Biochemist: Which surface of the target, a dihydrofolate reductase from Opitutaceae, does this 90-residue minibinder cover?

The target sequence is: MPHPIELIVACAENRIIGRAGRLPFDIPEDKQWFHDQTANHTVVLGRICYETWPHVRADGRQPVVITSDRSLARPGVLVAANVPEALALAQKLPGRLLVCGGQRIYEETLPLADRLILTQVHAPVEGDTWFPEWRHLSWRETWKREGADRNFRYTFSVLERVR

The starting binder is: SEEDERRLRRYRRLYLRVLEEGVRRGEPYRKVRDFFREHAENFTFRQGLKFFDFAERKYREVMRRYGLEDEEEVEEALRDLSQFFLGRPQ

In silico complex, binder last:
């Protein structure tokens, strides 16, 4: 069986995921959730996300980085030129296949997604990058957990694609 | 694990030397930032949590001791530095 294509993302009410190359919200529980969900699995991501994620190669993760710069390839880091190539590489690897952004990668992979691992931050925020509109696709929520800290309320959800 | 704890202790000692050298050179933020940039990938997220908790306490302690930055500047610097250990991608 091929690995389900899973997208993992934290987005605000207005679908913002980033500002100037960083998350526009600081939610410790989400950071822990993200790292726990991705540990021991394959992570498919663009170059900016790779360069801004200090623990990508830790905790047993196998990065597959989408970039035209092949010189990024090294032990423990695979490189693909585009989404189809990255997904093909990731399908040959053990563990889950988690797409970790950014905006262009999410836009290209959302039509193919089998599962969405979503942190919804219940506030609008300012930013310059977005998660694509996703609600027009058919999803079944199979799990959720509510959370809050002094700055934000949020929900973790697992959504299975209905086809 | 025992090996993980030994590594953490070594990084703590290295960090303190880098911080003190930064103070002597009048550029503690830049020296610490460069150290974090060089070594952050060697930490799991959980190790990073523990290490940064130590590192921020010591950064505050040293900055206060030497009167090098006001409290607002120190907290802004630590917010920036936290991204090396606690950040996640967008």
């Amino acid at each position: 069986m091929p690995h389900p294509i899973e997208l993992i993302v934290a987005c605000a009410e207005n679908r913002i995921i980033g500002r100037a190359g960083r998350l526009p919200f600081d939610i410790p529980e989400d950071k822990q959730w993200f790292h726990d969900q991705t540990a021991n699995h394959t992570v498919v991501l663009g170059r900016i996300c790779y360069e801004t994620w200090p623990h990508v190669r830790a905790d047993g993760r196998q990065p597959v980085v989408i970039t035209s710069d092949r010189s990024l390839a090294r032990p423990g880091v695979l490189v693909a030129a585009n989404v189809p190539e990255a997904l093909a590489l990731a399908q040959k690897l053990p563990g889950r296949l988690l797409v970790c952004g950014g905006q262009r990668i999410y836009e290209e992979t959302l039509p193919l997604a089998d599962r969405l691992i979503l942190t919804q931050v219940h506030a609008p925020v300012e930013g310059d990058t977005w998660f694509p509109e996703w609600r027009h696709l058919s999803w079944r929520e199979t799990w959720k957990r509510e959370g809050a800290d002094r700055n934000f309320r949020y929900t973790f959800s697992v959504l299975e694609r209905v086809r | 694990s025992e090996e993980d704890e030994r590594r953490l202790r070594r990084y703590r000692r290295l960090y303190l030397r880098v911080l003190e050298e930064g103070v002597r050179r009048g550029e503690p933020y830049r020296k610490v930032r460069d150290f974090f940039r060089e070594h952050a990938e060697n930490f799991t997220f959980r190790q990073g949590l523990k290490f940064f908790d130590f590192a921020e306490r010591k950064y505050r302690e040293v900055m206060r001791r030497y009167g090098l930055e006001d409290e607002e500047e120190v907290e802004e610097a630590l917010r920036d530095l936290s991204q090396f250990f606690l950040g996640r991608p967008q």

Structural biologist: It covers a cleft lined by the target's Leu23, Asp30, Phe34, Cys49 and Trp53, along with a rim that includes Lys31 and the loop from Pro54 to Asp59. The binder's helices lie against the rim, and its tail enters the cleft. All the structures and outcomes here are computed, with no experimental confirmation. Each round is compared with the reference, the best design so far.

Biochemist: The first round changes the binder's glutamate 41 to aspartate and leucine 49 to alanine. What happens?

Structural biologist: Glu41 forms salt bridges with the target's Arg57 and Arg74, while Leu49 grazes its Gln32. The prediction is about level, so the starting design remains the reference. The shorter Asp41 reaches only Arg57, and Ala49 has no lasting contact, which suggests the lost interactions matter little.

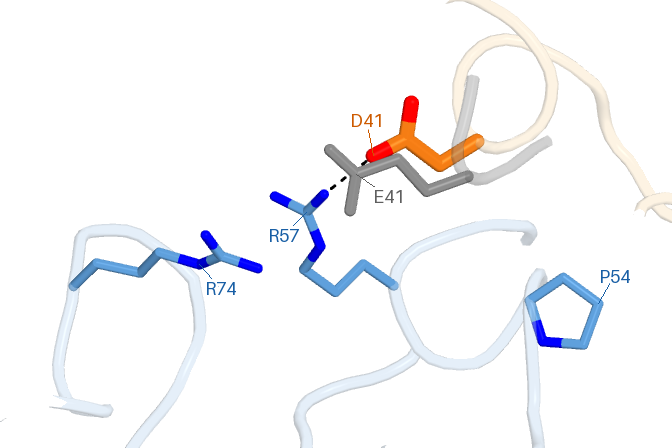
Glutamate 41 to aspartate, with the old side chain gray, the new one orange, and target residues Pro54, Arg57 and Arg74 blue. The close-ups each come from a single predicted structure, whose polar contacts are dashed; the text goes by what most predictions agree on, which may be fewer bonds.

Biochemist: What about phenylalanine 84 to isoleucine?

Structural biologist: Phe84, in the binder's fourth helix, brushes the target's Pro54 and His55. The variant is predicted to bind more tightly and becomes the reference. Ile84 only skims target Arg22 and Pro54, but binder Ala40 now rests on Pro54. Binder Ser82 gains a hydrogen bond to target Lys31, which loses its contacts with binder Leu86 and Arg88. The smaller side chain may let the helices settle differently.

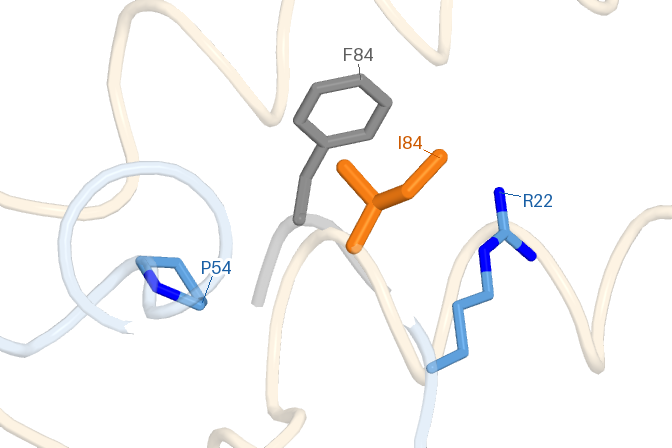
Phenylalanine 84 to isoleucine, beside target Arg22 and Pro54.

Biochemist: And valine 18 to threonine?

Structural biologist: Val18, in the first helix, has no regular partner on the target. The result is essentially unchanged in silico, and the substitution is dropped. Thr18 has no partner either, although binder Asp80 and Ser82 lose their bonds to the target, apparently at little cost.

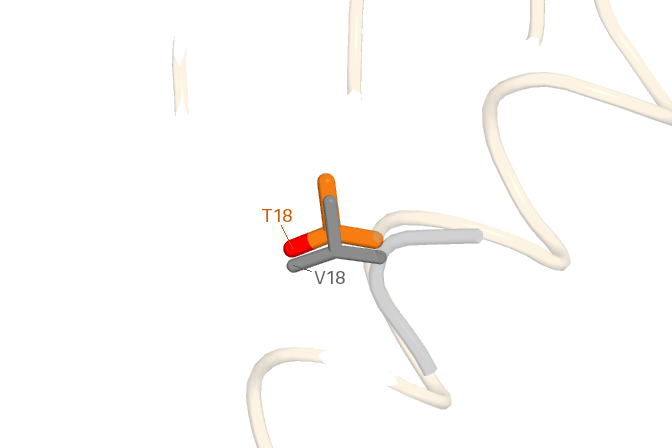
Valine 18 to threonine, with no target residue near enough to draw.

Biochemist: What does a charge reversal do, glutamate 41 to arginine?

Structural biologist: In this reference, Glu41 pairs with target Arg57 from the second helix. The two designs roughly tie in the prediction, so glutamate stays. Arg41 makes only glancing contact with target Pro54 and Arg57, which implies that the salt bridge is dispensable.

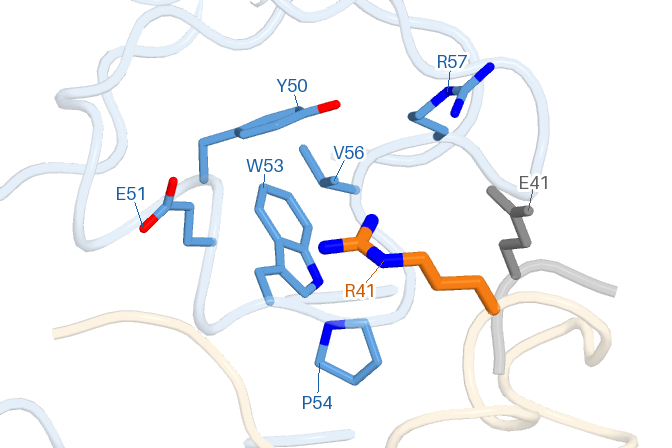
Glutamate 41 to arginine, near target Trp53, Pro54 and Arg57.

Biochemist: How about alanine 40 to isoleucine together with arginine 88 to tryptophan?

Structural biologist: Ala40 sits against target Pro54. Arg88, in the tail, lies against target Leu23 and Phe34 and forms a salt bridge with Asp30. This pair underperforms badly in silico and is discarded. The binder cannot be placed reliably, so its new contacts are unknown. Tryptophan cannot supply the positive charge, and isoleucine may crowd the rim, but either could be responsible.

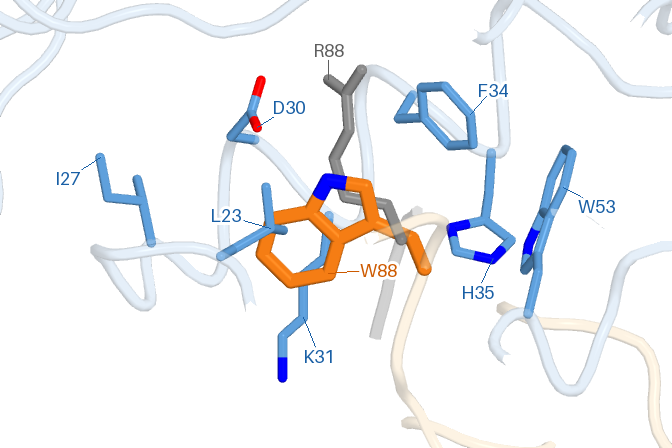
Arginine 88 to tryptophan, among target Leu23, Asp30 and Phe34.

Biochemist: What comes of threonine 44 to valine with arginine 46 to proline?

Structural biologist: Thr44, in a loop, lightly touches target His55 and Asp59, while Arg46, in the third helix, holds no steady contact. The variant comes out far behind in the prediction. Val44 still grazes Asp59 and Pro46 brushes target Gln32, but binder Phe45, between them, loses its backbone hydrogen bond to Asp59. Proline may distort the local backbone, though the loss of threonine's hydroxyl could also matter.

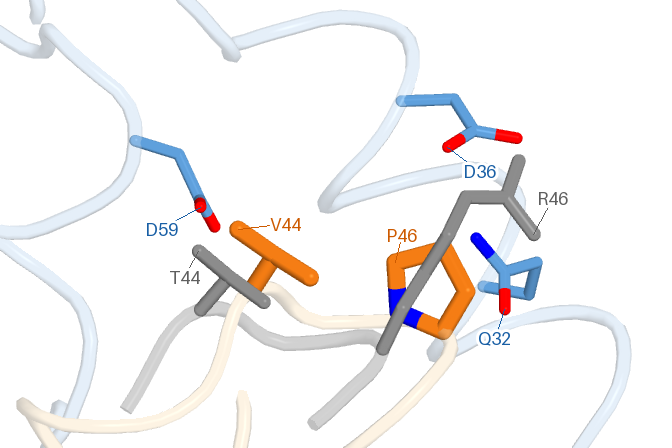
Threonine 44 to valine and arginine 46 to proline, with target Gln32, Asp36 and Asp59.

Biochemist: And proline 89 to tyrosine?

Structural biologist: Pro89 nestles against the target's Phe34, Cys49 and Trp53. With tyrosine, the design is predicted to bind far more weakly. No trustworthy placement emerges, so I can only infer that this hydrophobic pocket suits a compact, rigid ring better than a large aromatic one.

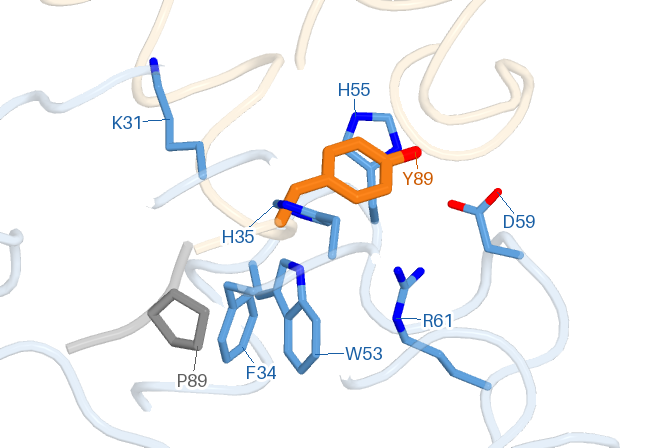
Proline 89 to tyrosine, laid onto the earlier design's pose near target Phe34, His35 and Trp53.

Biochemist: Suppose we take aspartate 80 to glutamate and proline 89 to asparagine?

Structural biologist: Asp80, in the fourth helix, forms a salt bridge with target Arg22, and Pro89 occupies that pocket. This design falls well behind in the prediction. Glu80 has no stable partner, and Asn89 loses target Phe34 and Trp53, making only faint contacts nearby. Binder Gln90 also loses hydrogen bonds to target Arg22 and Thr129. A flexible, polar replacement for proline probably unsettles the tail, although both substitutions may contribute.

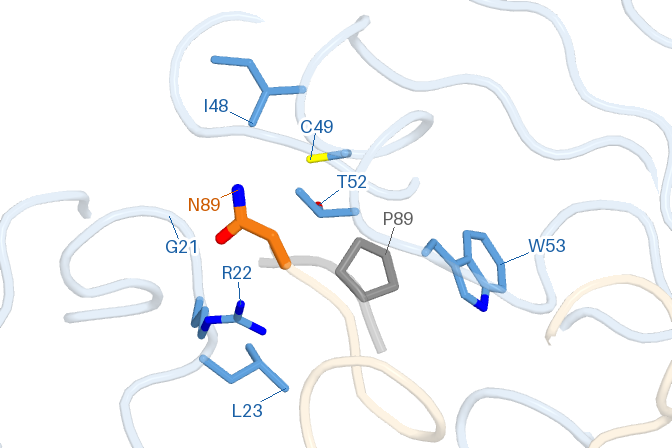
Proline 89 to asparagine, with target Leu23, Cys49, Thr52 and Trp53.

Biochemist: What does aspartate 80 to asparagine do alone?

Structural biologist: Asp80 again starts paired with target Arg22. Predicted binding hardly moves, and the reference stands. Neutral Asn80 merely brushes Arg22, so that bridge seems to add little. This points toward position 89 as the main cause of the previous result.

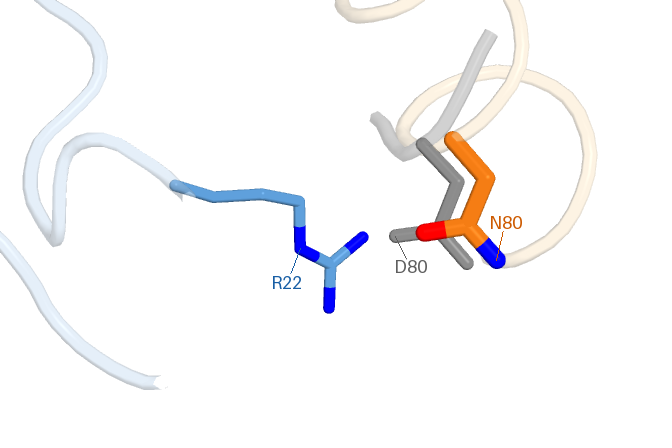
Aspartate 80 to asparagine, beside target Arg22.

Biochemist: And arginine 46 to glutamate plus proline 89 to aspartate?

Structural biologist: Arg46 has no persistent contact, whereas Pro89 meets target Phe34, Cys49 and Trp53. The variant underperforms by a wide margin in silico, and its position on the target is uncertain. Burying a charge in that pocket should be costly, which fits the other replacements of Pro89, but an effect of Glu46 cannot be excluded.

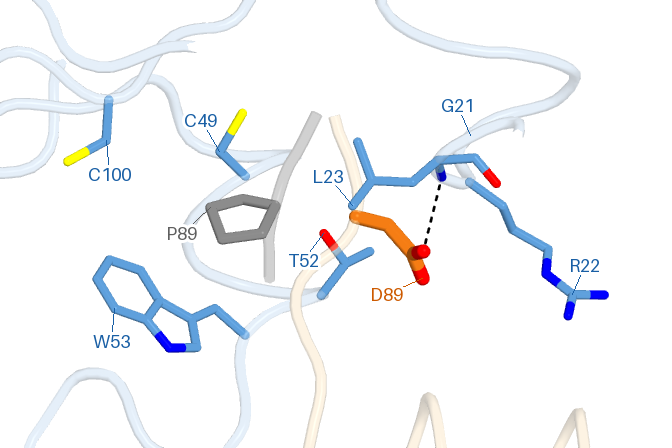
Proline 89 to aspartate, near target Leu23, Cys49 and Trp53.

Biochemist: How do arginine 37 to isoleucine and aspartate 53 to glutamate fare?

Structural biologist: These binder residues, in the second and third helices, both lack steady contact with the target. The pair comes out ahead in the prediction, and both substitutions join Ile84 in the reference. Ile37 just reaches target Pro54, Glu53 still has no partner, and binder Ala40 adds contact with target His55. A nonpolar neighbor may suit Pro54, but such small changes neither fully explain the gain nor assign it to one substitution.

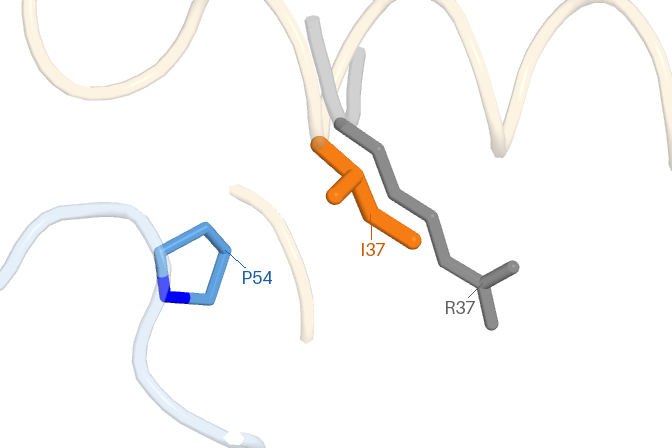
Arginine 37 to isoleucine, beside target Pro54.

Biochemist: What about alanine 40 to methionine with threonine 44 to phenylalanine?

Structural biologist: Ala40 now lies against target Pro54 and His55, and Thr44 skims His55 and Asp59. The design is predicted to bind much more weakly. Met40 retains only Pro54, while Phe44 leans on Asp59. Elsewhere, binder Arg46 gains a salt bridge to target Asp36, but binder Asp80 and Gln83 lose contacts. The added bulk at either position may shift the binder on the rim.

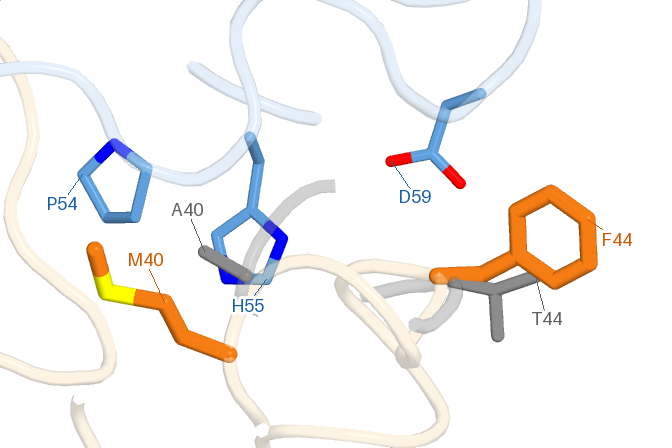
Alanine 40 to methionine and threonine 44 to phenylalanine, with target Pro54, His55 and Asp59.

Biochemist: And glutamate 41 to phenylalanine?

Structural biologist: Here Glu41 lies along target Arg57 and pairs with both it and Arg74. The variant underperforms in silico. Phe41 only grazes target Pro54 and Arg57, binder Ala40 loses target His55, and binder Asp80 loses its salt bridge. Since aspartate and arginine are both tolerated, this position may need a water-friendly side chain more than a particular charge.

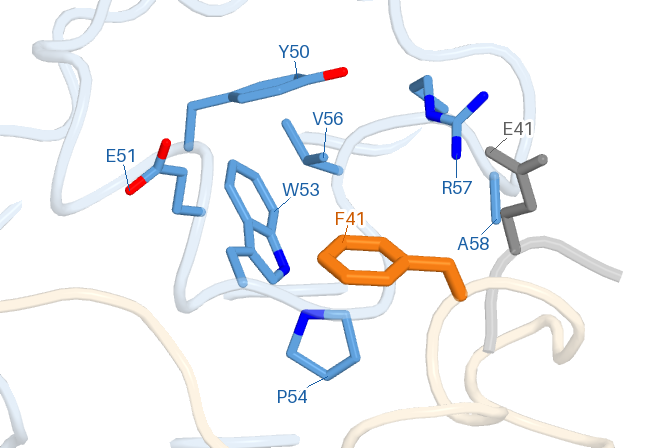
Glutamate 41 to phenylalanine, near target Trp53, Pro54 and Arg57.

Biochemist: What happens with glutamine 83 to asparagine?

Structural biologist: Gln83, in the fourth helix, rests on target Asp26 and hydrogen-bonds to Lys31. The variant outperforms the reference in silico and replaces it. Asn83 keeps both interactions, adds packing against target Leu23, and hydrogen-bonds to the backbone of target Phe25. Contacts elsewhere are both gained and lost. Being one carbon shorter seems to put the same amide where the target's backbone can use it.

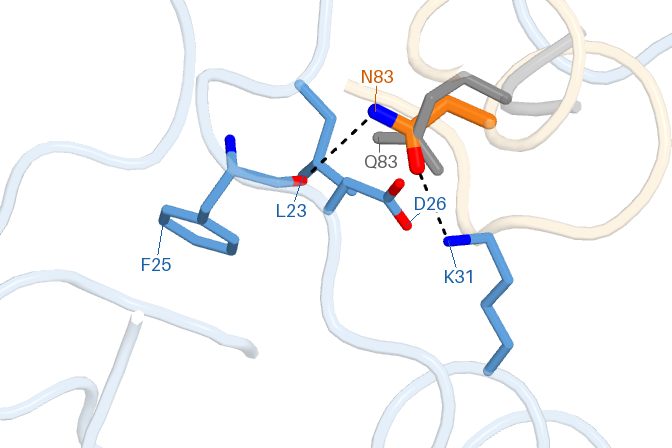
Glutamine 83 to asparagine, among target Leu23, Phe25, Asp26 and Lys31.

Biochemist: How about leucine 86 to histidine?

Structural biologist: Leu86, late in the fourth helix, lies against target Lys31. The histidine variant is predicted to bind more weakly. His86 preserves that contact, but binder Asn83 loses its packing with target Asp26. Leucine may better match the hydrocarbon stem of the lysine, though the contacts explain little here.

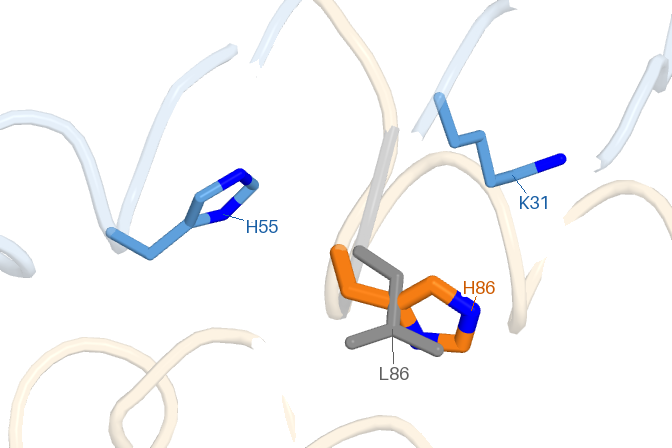
Leucine 86 to histidine, beside target Lys31 and His55.

Biochemist: And phenylalanine 45 to tyrosine with serine 82 to alanine?

Structural biologist: Phe45, in the third helix, covers target Lys31, Gln32 and His35, and its backbone bonds to Asp59. Ser82 lightly touches target Asp26 and Lys31. The pair comes out behind in the prediction. Tyr45 trades Lys31 for target His55, Ala82 has no regular partner, and binder Asn83 loses target Leu23 and Phe25. Adding one hydroxyl or removing the other may displace the fourth helix.

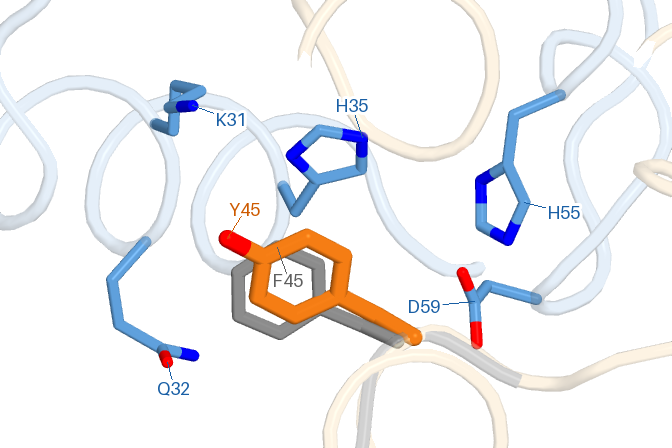
Phenylalanine 45 to tyrosine, with target Lys31, Gln32, His35, His55 and Asp59.

Biochemist: What about serine 82 to aspartate with arginine 88 to histidine?

Structural biologist: Ser82 sits loosely by target Asp26 and Lys31. Arg88 now reaches target Val9 and Ala10 as well as Leu23, Phe34 and Asp30. The variant underperforms heavily in silico. Asp82 gains a salt bridge to Lys31 but approaches the negative Asp26. His88 no longer reaches Val9 or Ala10, and a hydrogen bond replaces the salt bridge to Asp30. Repulsion, lost reach and lost charge are all plausible causes.

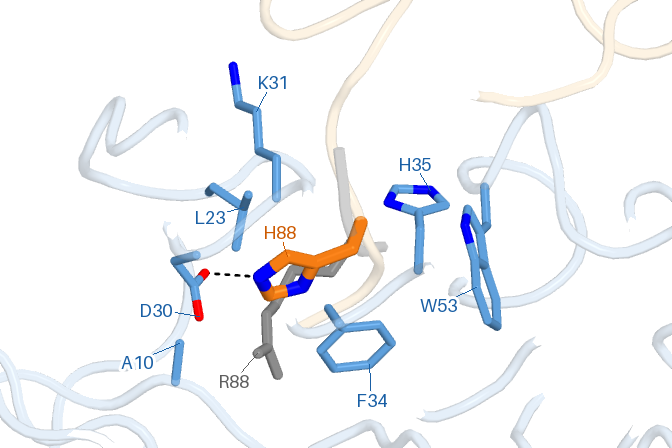
Arginine 88 to histidine, among target Ala10, Leu23, Asp30 and Phe34.

Biochemist: Which design is best overall?

Structural biologist: The one combining phenylalanine 84 to isoleucine, arginine 37 to isoleucine, aspartate 53 to glutamate and glutamine 83 to asparagine. It is predicted to bind far more tightly than the start, with a confidently modelled interface.

Its sequence is: SEEDERRLRRYRRLYLRVLEEGVRRGEPYRKVRDFFIEHAENFTFRQGLKFFEFAERKYREVMRRYGLEDEEEVEEALRDLSNIFLGRPQ

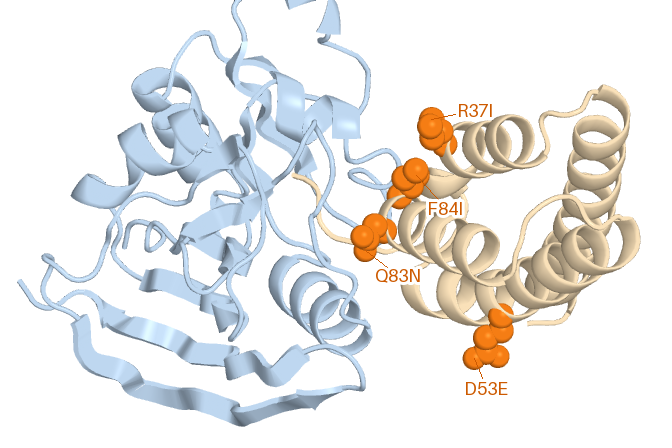
The whole final complex, with the target pale blue, the binder pale orange, and side chains that differ from the start as orange spheres.

Biochemist: So what does this target want from a binder?

Structural biologist: The predictions favor a tail seated in the cleft, with compact Pro89 against the target's Phe34, Cys49 and Trp53, and long, positive Arg88 reaching its Asp30. The case for proline is firmer, because Arg88 is never changed alone.

On the binder's fourth helix, they favor a short amide at 83 to meet the target's backbone, isoleucine over phenylalanine at 84, and leucine over histidine at 86. Paired substitutions more tentatively support small Ala40 and Thr44, aromatic Phe45 without a hydroxyl, and Ile37 together with Glu53. The rim salt bridges from binder positions 41 and 80 appear optional.

They disfavor bulky or polar replacements for Pro89 and phenylalanine at 41. With less certainty, they also argue against extra bulk at 40 and 44, proline at 46, and a negative charge at 82, beside the target's Asp26.